Student: Which surface of the target does this antibody Fv cover?

Tutor: It covers parts of two helices, the N-terminal strand and an acidic loop of a plasmid stabilization system protein from Hyphomicrobiales. The structures and every shift in binding are computed, with no measurement to confirm them.

Student: The target is: MIRFTPEAATELEDVLRYLAAHSPEGARNVGARIRQVLSNLSEYPLTGMRTSLEPMRRVAVTPYPYLIFYLPGDDEIIVVGIRHAARDPSSMPDQL

The starting design, numbered sequentially along each chain, is: VH: QVQLVQSGAEVKKPGASVKVSCKASGYTFTSSYIHWVRQAPGQGLEWMGRINARNGVTKYAPRLQDRVTMTRDTSTSTVYMELSSLRSEDTAVYYCARSKIGISLTIDYWGQGTTVTVSS VL: DVVMTQSPLSLPVTLGQPASISCKSSQSLNFPGLYDNLNWFQQRPGQSPRRLIYEASNRSSGVPDRFSGSGSGTDFTLKISRVEAEDVGVYYCMQLLHSPGTFGQGTRLEIK

Co-folded model of the target and the binder:
């Protein structure tokens, strides 16, 4: 089960909207890859890399330059952020 | 070929318990939820809860959570639903149903149903 | 609980004519930017339910293309472009985004 914080939901919508304005096919491909990554996390919640803010983990949306930040759980996973990997490090959810 | 095969019809008295089985085949059992849905005679569908076949974690409808227990046996690919303290209004057809574990939960296959009759 | 409200509850239709069933949810079924968690099921007399549509508009394998789903957020529609005799039964919308999962009341489709 996957849930989004309101902030993460807005971030996902913004990413896909931005991509669609520049490349509709790119938006579809990135969206499809995000679905695959999130579906895998639903089944295997601990496959993401640990972050400095326990219990937060992150996973790459390979081959695209996006990171998904989430809180793992036995029943549900909470997505807390979606960031472009080349963005300012100070904007990442695990920034101390 | 995905199949969900349920145990046979049950007749129970008020206050008893019933345990219905659901045997899955044709897919990876531990990559799915099994849901239980019931339907009283002439009525609509009521979701009772789900069990994660991999880790056994359950989620129950709040209205039933004090009386329903779901378990699974990965060695036989079987899920069990037990409903206790039966009342006449628990008379229904009970279905097991599958959804894949993933981002988009949707029931894609249903068992044949098990009729449970609760009468004095 | 998310309340799923179907209309109409009874739907008599002439063979070969279109049919339309509405489902409204008390909360948004949008999984942000990706899909809407709205499912349609058909239950023929004496049978188990069968999935017709998932994610609001995706037709299940083996479902005839005369069935289509549309809508988003809280307002959804199932359409049958040309009703056939085999379409008799009860149609349910359902959501599994919010716990507990909830169904609409059902729409009974009959040939008049």
């Amino acid at each position: 089960m996957i849930r989004f914080t309101p902030e993460a939901a807005t971030e996902l919508e913004d990413v896909l909207r931005y991509l669609a304005a520049h490349s509709p096919e790119g938006a579809r491909n990135v969206g499809a890859r995000i679905r695959q990554v999130l579906s895998n996390l639903s089944e295997y919640p601990l496959t993401g890399m640990r972050t400095s803010l326990e219990p937060m983990r992150r996973v790459a949306v390979t081959p695209y330059p996006y990171l998904i930040f989430y809180l793992p759980g036995d029943d549900e996973i909470i997505v807390v952020g979606i960031r472009h990997a080349a963005r300012d490090p100070s904007s990442m959810p695990d920034q101390l | 070929q995905v199949q969900l095969v349920q145990s046979g019809a049950e007749v129970k008295k008020p206050g008893a318990s019933v345990k219905v089985s659901c045997k899955a085949s044709g897919y990876t059992f531990t990559s799915s939820y099994i849901h239980w849905v019931r339907q009283a005679p002439g009525q609509g569908l009521e979701w009772m809860g789900r069990i994660n076949a991999r880790n056994g974690v359950t989620k129950y409808a709040p209205r039933l959570q004090d009386r329903v227990t779901m378990t699974r046996d990965t060695s036989t690919s079987t899920v069990y639903m037990e409903l206790s303290s039966l009342r006449s209004e628990d008379t229904a057809v009970y279905y097991c149903a599958r959804s894949k574990i993933g981002i988009s939960l949707t029931i894609d296959y249903w068992g044949q149903g098990t009729t449970v009759t609760v009468s004095s | 609980d998310v309340v799923m409200t179907q209309s109409p509850l009874s739907l008599p239709v002439t063979l070969g004519q279109p049919a339309s069933i509405s489902c409204k949810s008390s909360q948004s079924l949008n999984f942000p930017g990706l899909y809407d968690n709205l499912n349609w099921f058909q239950q023929r007399p004496g049978q188990s339910p069968r999935r017709l549509i998932y994610e609001a508009s995706n037709r299940s394998s083996g479902v005839p293309d005369r069935f289509s789903g549309s809508g988003s957020g809280t307002d959804f529609t199932l359409k049958i472009s040309r009703v056939e005799a085999e379409d008799v039964g009860v149609y349910y919308c359902m959501q599994l985004l919010h716990s507990p999962g909830t169904f609409g009341q059902g729409t009974r489709l009959e040939i008049k």

The first step combines heavy R54→I and light P32→M. The arginine salt-bridges target E43 and hydrogen-bonds to Y44; the proline touches target F4, A9 and E13. What happens?

Tutor: Against the reference, meaning the best design so far, the predicted effect is strongly negative. No reliable pose emerges. Losing the arginine's polar contacts may matter, but either mutation could be responsible.

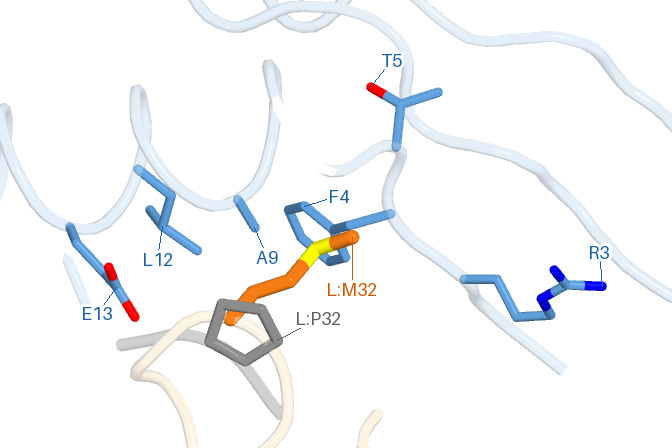
Light P32→M is overlaid on the reference pose near target F4, A9 and E13, with the old side chain gray, the new orange and the target blue. Only one of the repeated predictions is pictured each time, with dashes for its possible hydrogen bonds; the text counts only contacts that most of the models share.

Student: Heavy I103 rests against target L38, and its backbone hydrogen-bonds to S39. What about I103→T?

Tutor: It is predicted to be very harmful, leaving the pose uncertain. A hydroxyl probably suits this hydrophobic spot poorly.

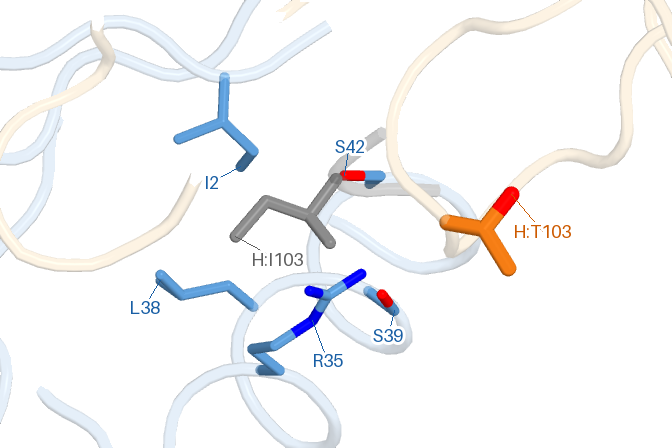
Heavy I103→T is overlaid on the reference pose near target L38 and S39.

Student: Heavy R50 salt-bridges target D75. How does R50→G fare?

Tutor: The predicted effect is negative. Glycine makes no lasting contact, suggesting that the charge pair matters.

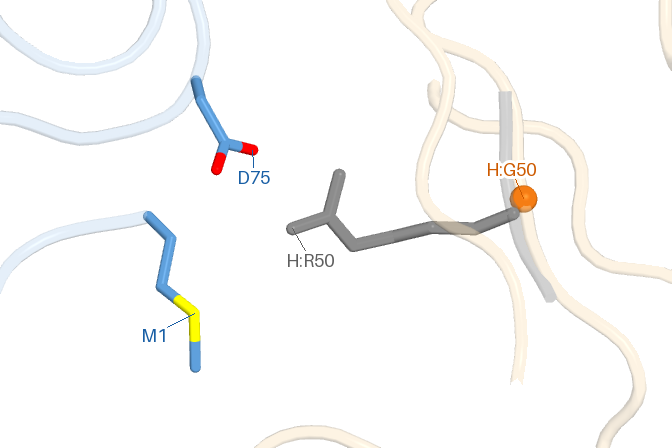
Heavy R50→G appears with target M1 and D75.

Student: Next come heavy S31→R and light P32→A. Serine hydrogen-bonds to target E43, while proline touches F4, A9 and E13.

Tutor: Together they are predicted to be helpful, and both enter the reference. Heavy R31 salt-bridges target E43, while heavy R54 loses its bridge. Alanine keeps target F4 and A9, and light L34 gains target I34. The new charge pair or a better-seated loop could explain it.

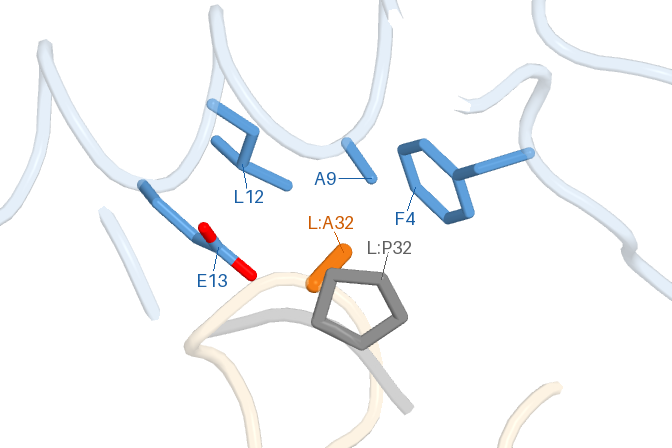
Light P32→A appears with target F4, A9, L12 and E13.

Student: And light N30→S, where asparagine only grazes target E13?

Tutor: The predicted effect is positive, so serine stays. It also just grazes E13, but light A32 now reaches target L12, perhaps because the loop settles closer.

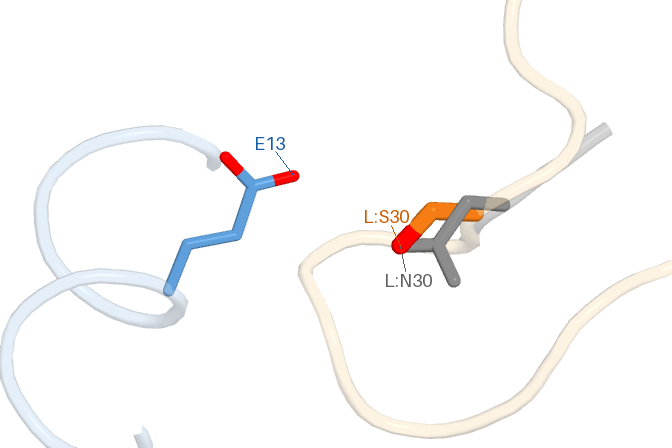
Light N30→S is shown beside target E13.

Student: Heavy N52 brushes target D74 and D75. What does N52→H do?

Tutor: It is predicted to be harmful. Histidine finds no stable contact, and heavy I103 loses a contact with target I2. The ring may disturb neighbouring loops.

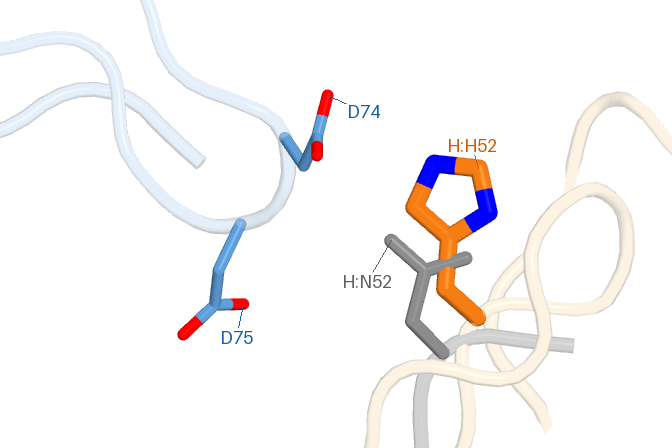
Heavy N52→H appears with target D74 and D75.

Student: In the reference, heavy I103 lies against target I2, R35, L38 and S39. What about I103→V?

Tutor: That is predicted to be harmless, with no real gain, so isoleucine stays. Valine retains target R35 and L38, apparently enough packing here.

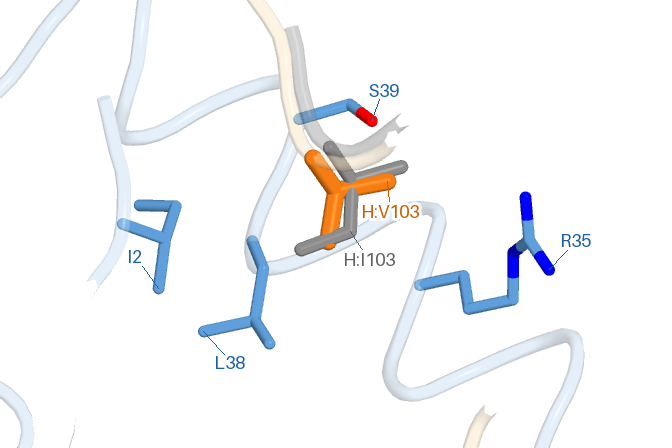
Heavy I103→V sits among target I2, R35, L38 and S39.

Student: Suppose heavy N52→H, beside target D74 and D75, accompanies heavy I103→E, at the patch around target L38?

Tutor: The predicted effect is strongly negative, with no dependable pose. Histidine is already unfavourable alone, and burying a charge plausibly adds to the cost.

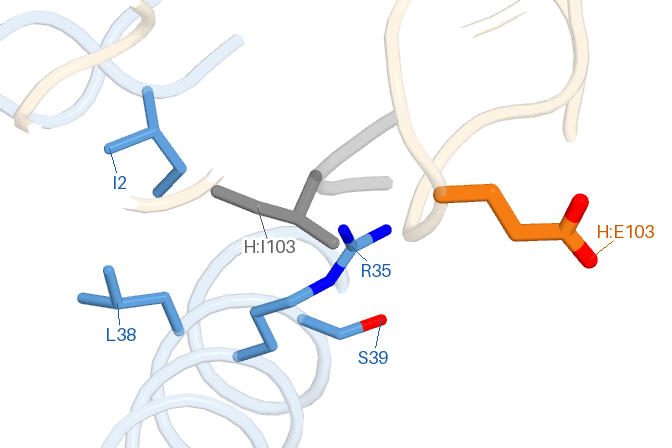
Heavy I103→E is overlaid on the reference pose near target I2 and L38.

Student: Light F31 contacts target I2 and F4. How does F31→L do?

Tutor: It is predicted to be helpful and joins the reference. Leucine keeps only target F4, so the contacts don't explain the gain.

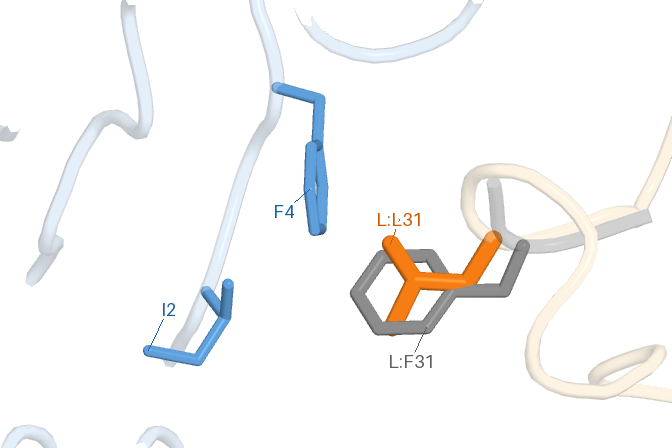
Light F31→L appears with target I2 and F4.

Student: Light Y35 only skims target R35. What follows from Y35→T?

Tutor: A negative predicted effect. Threonine loses touch with the target. Heavy Y33 and light L34 gain hydrogen bonds, but heavy R54 and I103 lose theirs to target E43 and S39. The tyrosine may help position the loops.

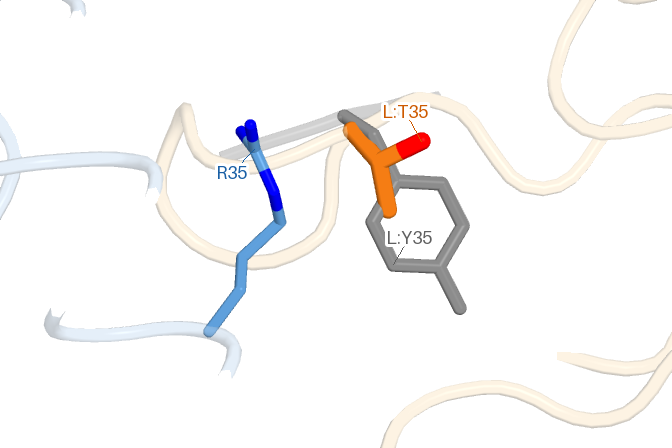
Light Y35→T is shown beside target R35.

Student: What about heavy R50→I with light Y35→E, changing the salt-bridge partner of target D75 and that same tyrosine?

Tutor: This step is predicted to be very harmful. Isoleucine holds no contact, and glutamate scarcely reaches target R35. Backbone hydrogen bonds rearrange, and light E55 loses its salt bridge to target R35. The missing charge pairs probably contribute.

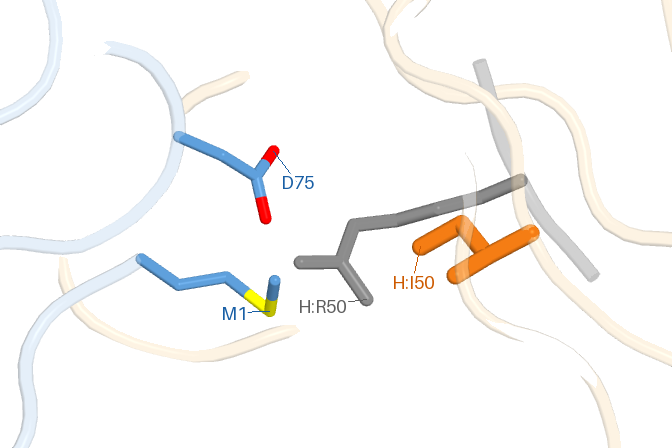
Heavy R50→I appears with target M1 and D75.

Student: Now heavy I103→V comes with light A32→P. Isoleucine occupies the patch around target L38; alanine touches target F4, A9 and L12.

Tutor: The predicted effect is strongly negative. Valine keeps the packing but loses the backbone bond to target S39, while proline trades alanine's contacts for target E13. Since valine is tolerated in an earlier reference, proline is the likelier cause.

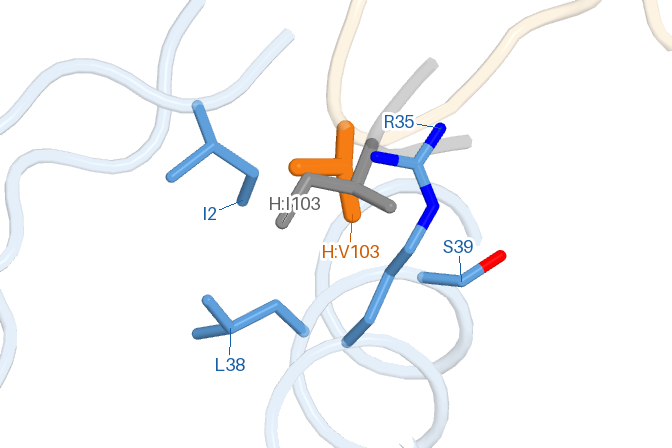
Heavy I103→V is shown with target I2, R35, L38 and S39.

Student: Light G33 lies at the edge of target E13 and L16. And G33→L?

Tutor: It is predicted to be harmful, although leucine lies against target E13 and R17. The loop may need glycine's backbone freedom more than extra contact.

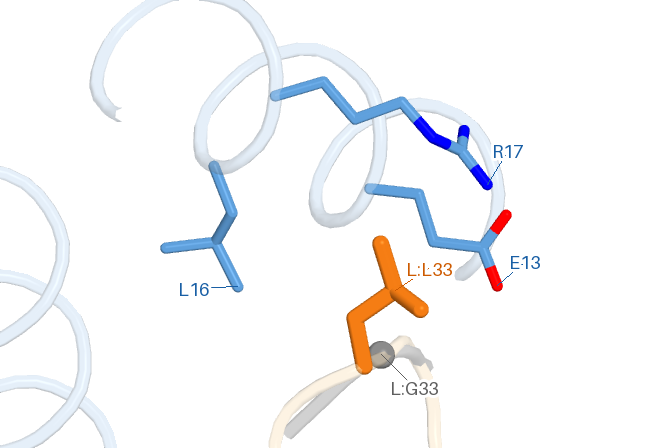
Light G33→L appears with target E13, L16 and R17.

Student: What does light A32→R do, where alanine meets target F4, A9 and L12?

Tutor: Its predicted effect is strongly negative. Arginine salt-bridges target E13 and keeps A9 and L12, but loses F4; heavy I103 also loses target R35. A new charge pair seemingly cannot pay for bulk in this tight spot.

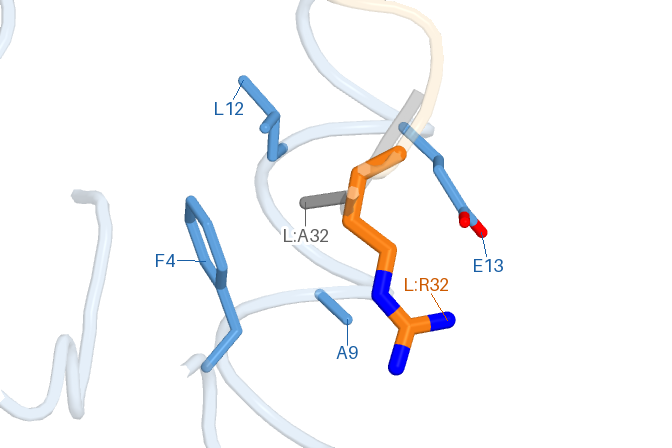
Light A32→R sits among target F4, A9, L12 and E13.

Student: How about heavy G102→E with light L96→F? Glycine grazes target S39 and S42, and leucine grazes M1.

Tutor: The pair is predicted to be harmful. Both contacts remain marginal, and heavy L105 loses its packing against target M1, possibly through crowding.

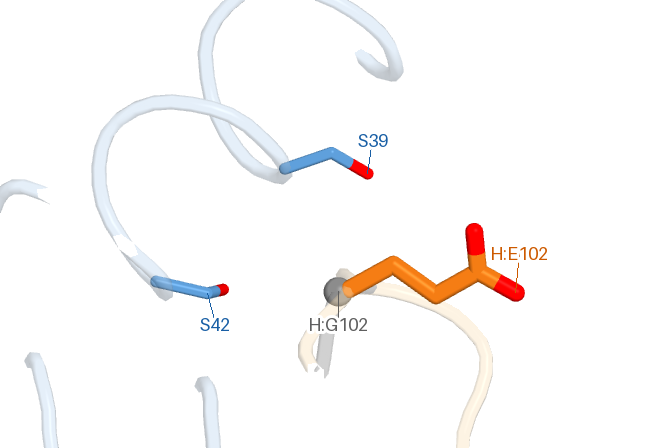
Heavy G102→E appears with target S39 and S42.

Student: And light A32→R with light E55→D? Alanine sits on the patch around target F4, and glutamate salt-bridges target R35.

Tutor: They are predicted to be very harmful, and no trustworthy pose results. Arginine alone is already very costly, so the shorter acid's share is unknown.

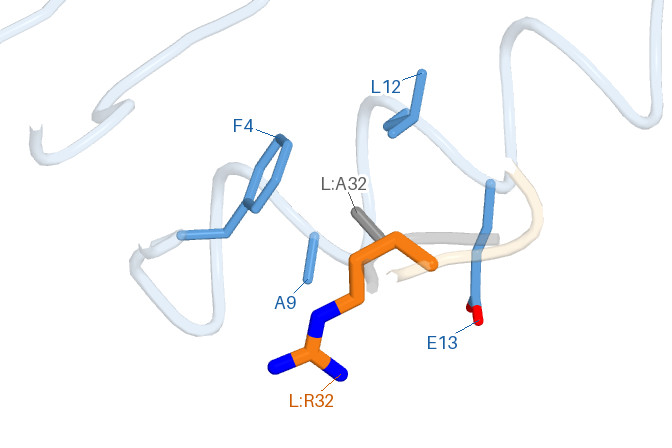
Light A32→R is shown with target F4, A9, L12 and E13.

Student: Heavy Y33 hydrogen-bonds to the backbone of target M1, and heavy I103 contacts target I2, R35, L38 and S39. What about Y33→L with I103→W?

Tutor: The predicted effect is strongly negative, with the pose unresolved. Leucine lacks the hydroxyl and tryptophan may be too large, but their effects cannot be separated.

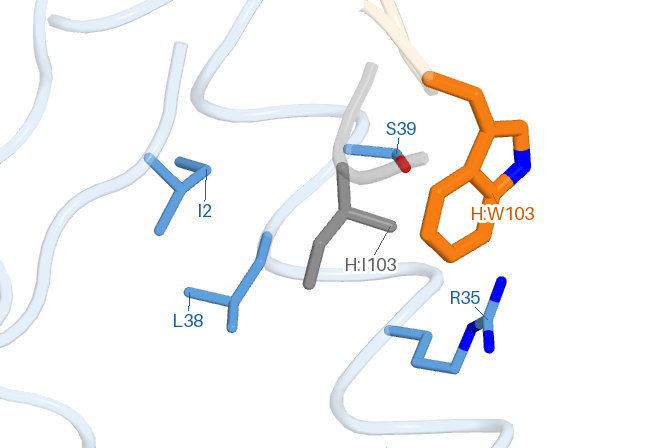
Heavy I103→W is overlaid on the reference pose near target I2 and L38.

Student: Which design comes out best?

Tutor: The one carrying heavy S31→R and light N30→S, F31→L and P32→A. Its predicted binding is far better than the start's, with a confidently modelled interface: VH: QVQLVQSGAEVKKPGASVKVSCKASGYTFTRSYIHWVRQAPGQGLEWMGRINARNGVTKYAPRLQDRVTMTRDTSTSTVYMELSSLRSEDTAVYYCARSKIGISLTIDYWGQGTTVTVSS VL: DVVMTQSPLSLPVTLGQPASISCKSSQSLSLAGLYDNLNWFQQRPGQSPRRLIYEASNRSSGVPDRFSGSGSGTDFTLKISRVEAEDVGVYYCMQLLHSPGTFGQGTRLEIK

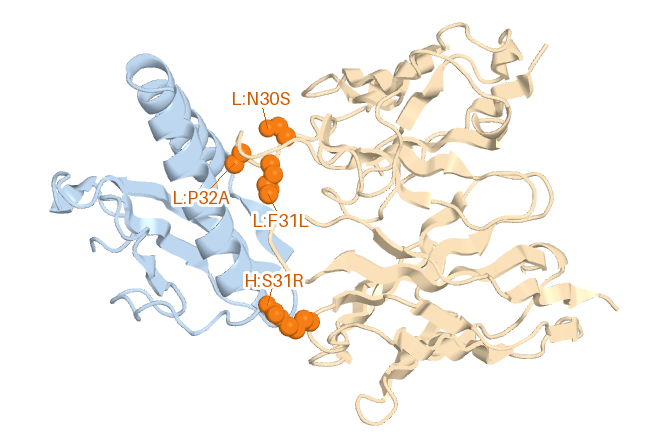
The final complex shows the target pale blue, the binder pale orange and the mutated side chains as orange spheres.

Student: So what does this target want from a binder?

Tutor: The predictions favor compact hydrophobic side chains surrounded by matching charges. Heavy 103 suits isoleucine, or possibly valine, against target L38 and its neighbours. Light L31, A32 and L34 cover target F4, A9, L12 and I34, while heavy I101 and L105 add packing. Around them, heavy R31 and R50 pair with target E43 and D75, and light E55 with target R35. Heavy Y33, R54 and N55 hydrogen-bond to the target backbone.

The predictions also favor keeping heavy N52 and light S30, G33 and Y35, despite their slight contact. They argue against polar residues at heavy 103, bulk at light 32 or 33, and giving up the salt bridge to target D75.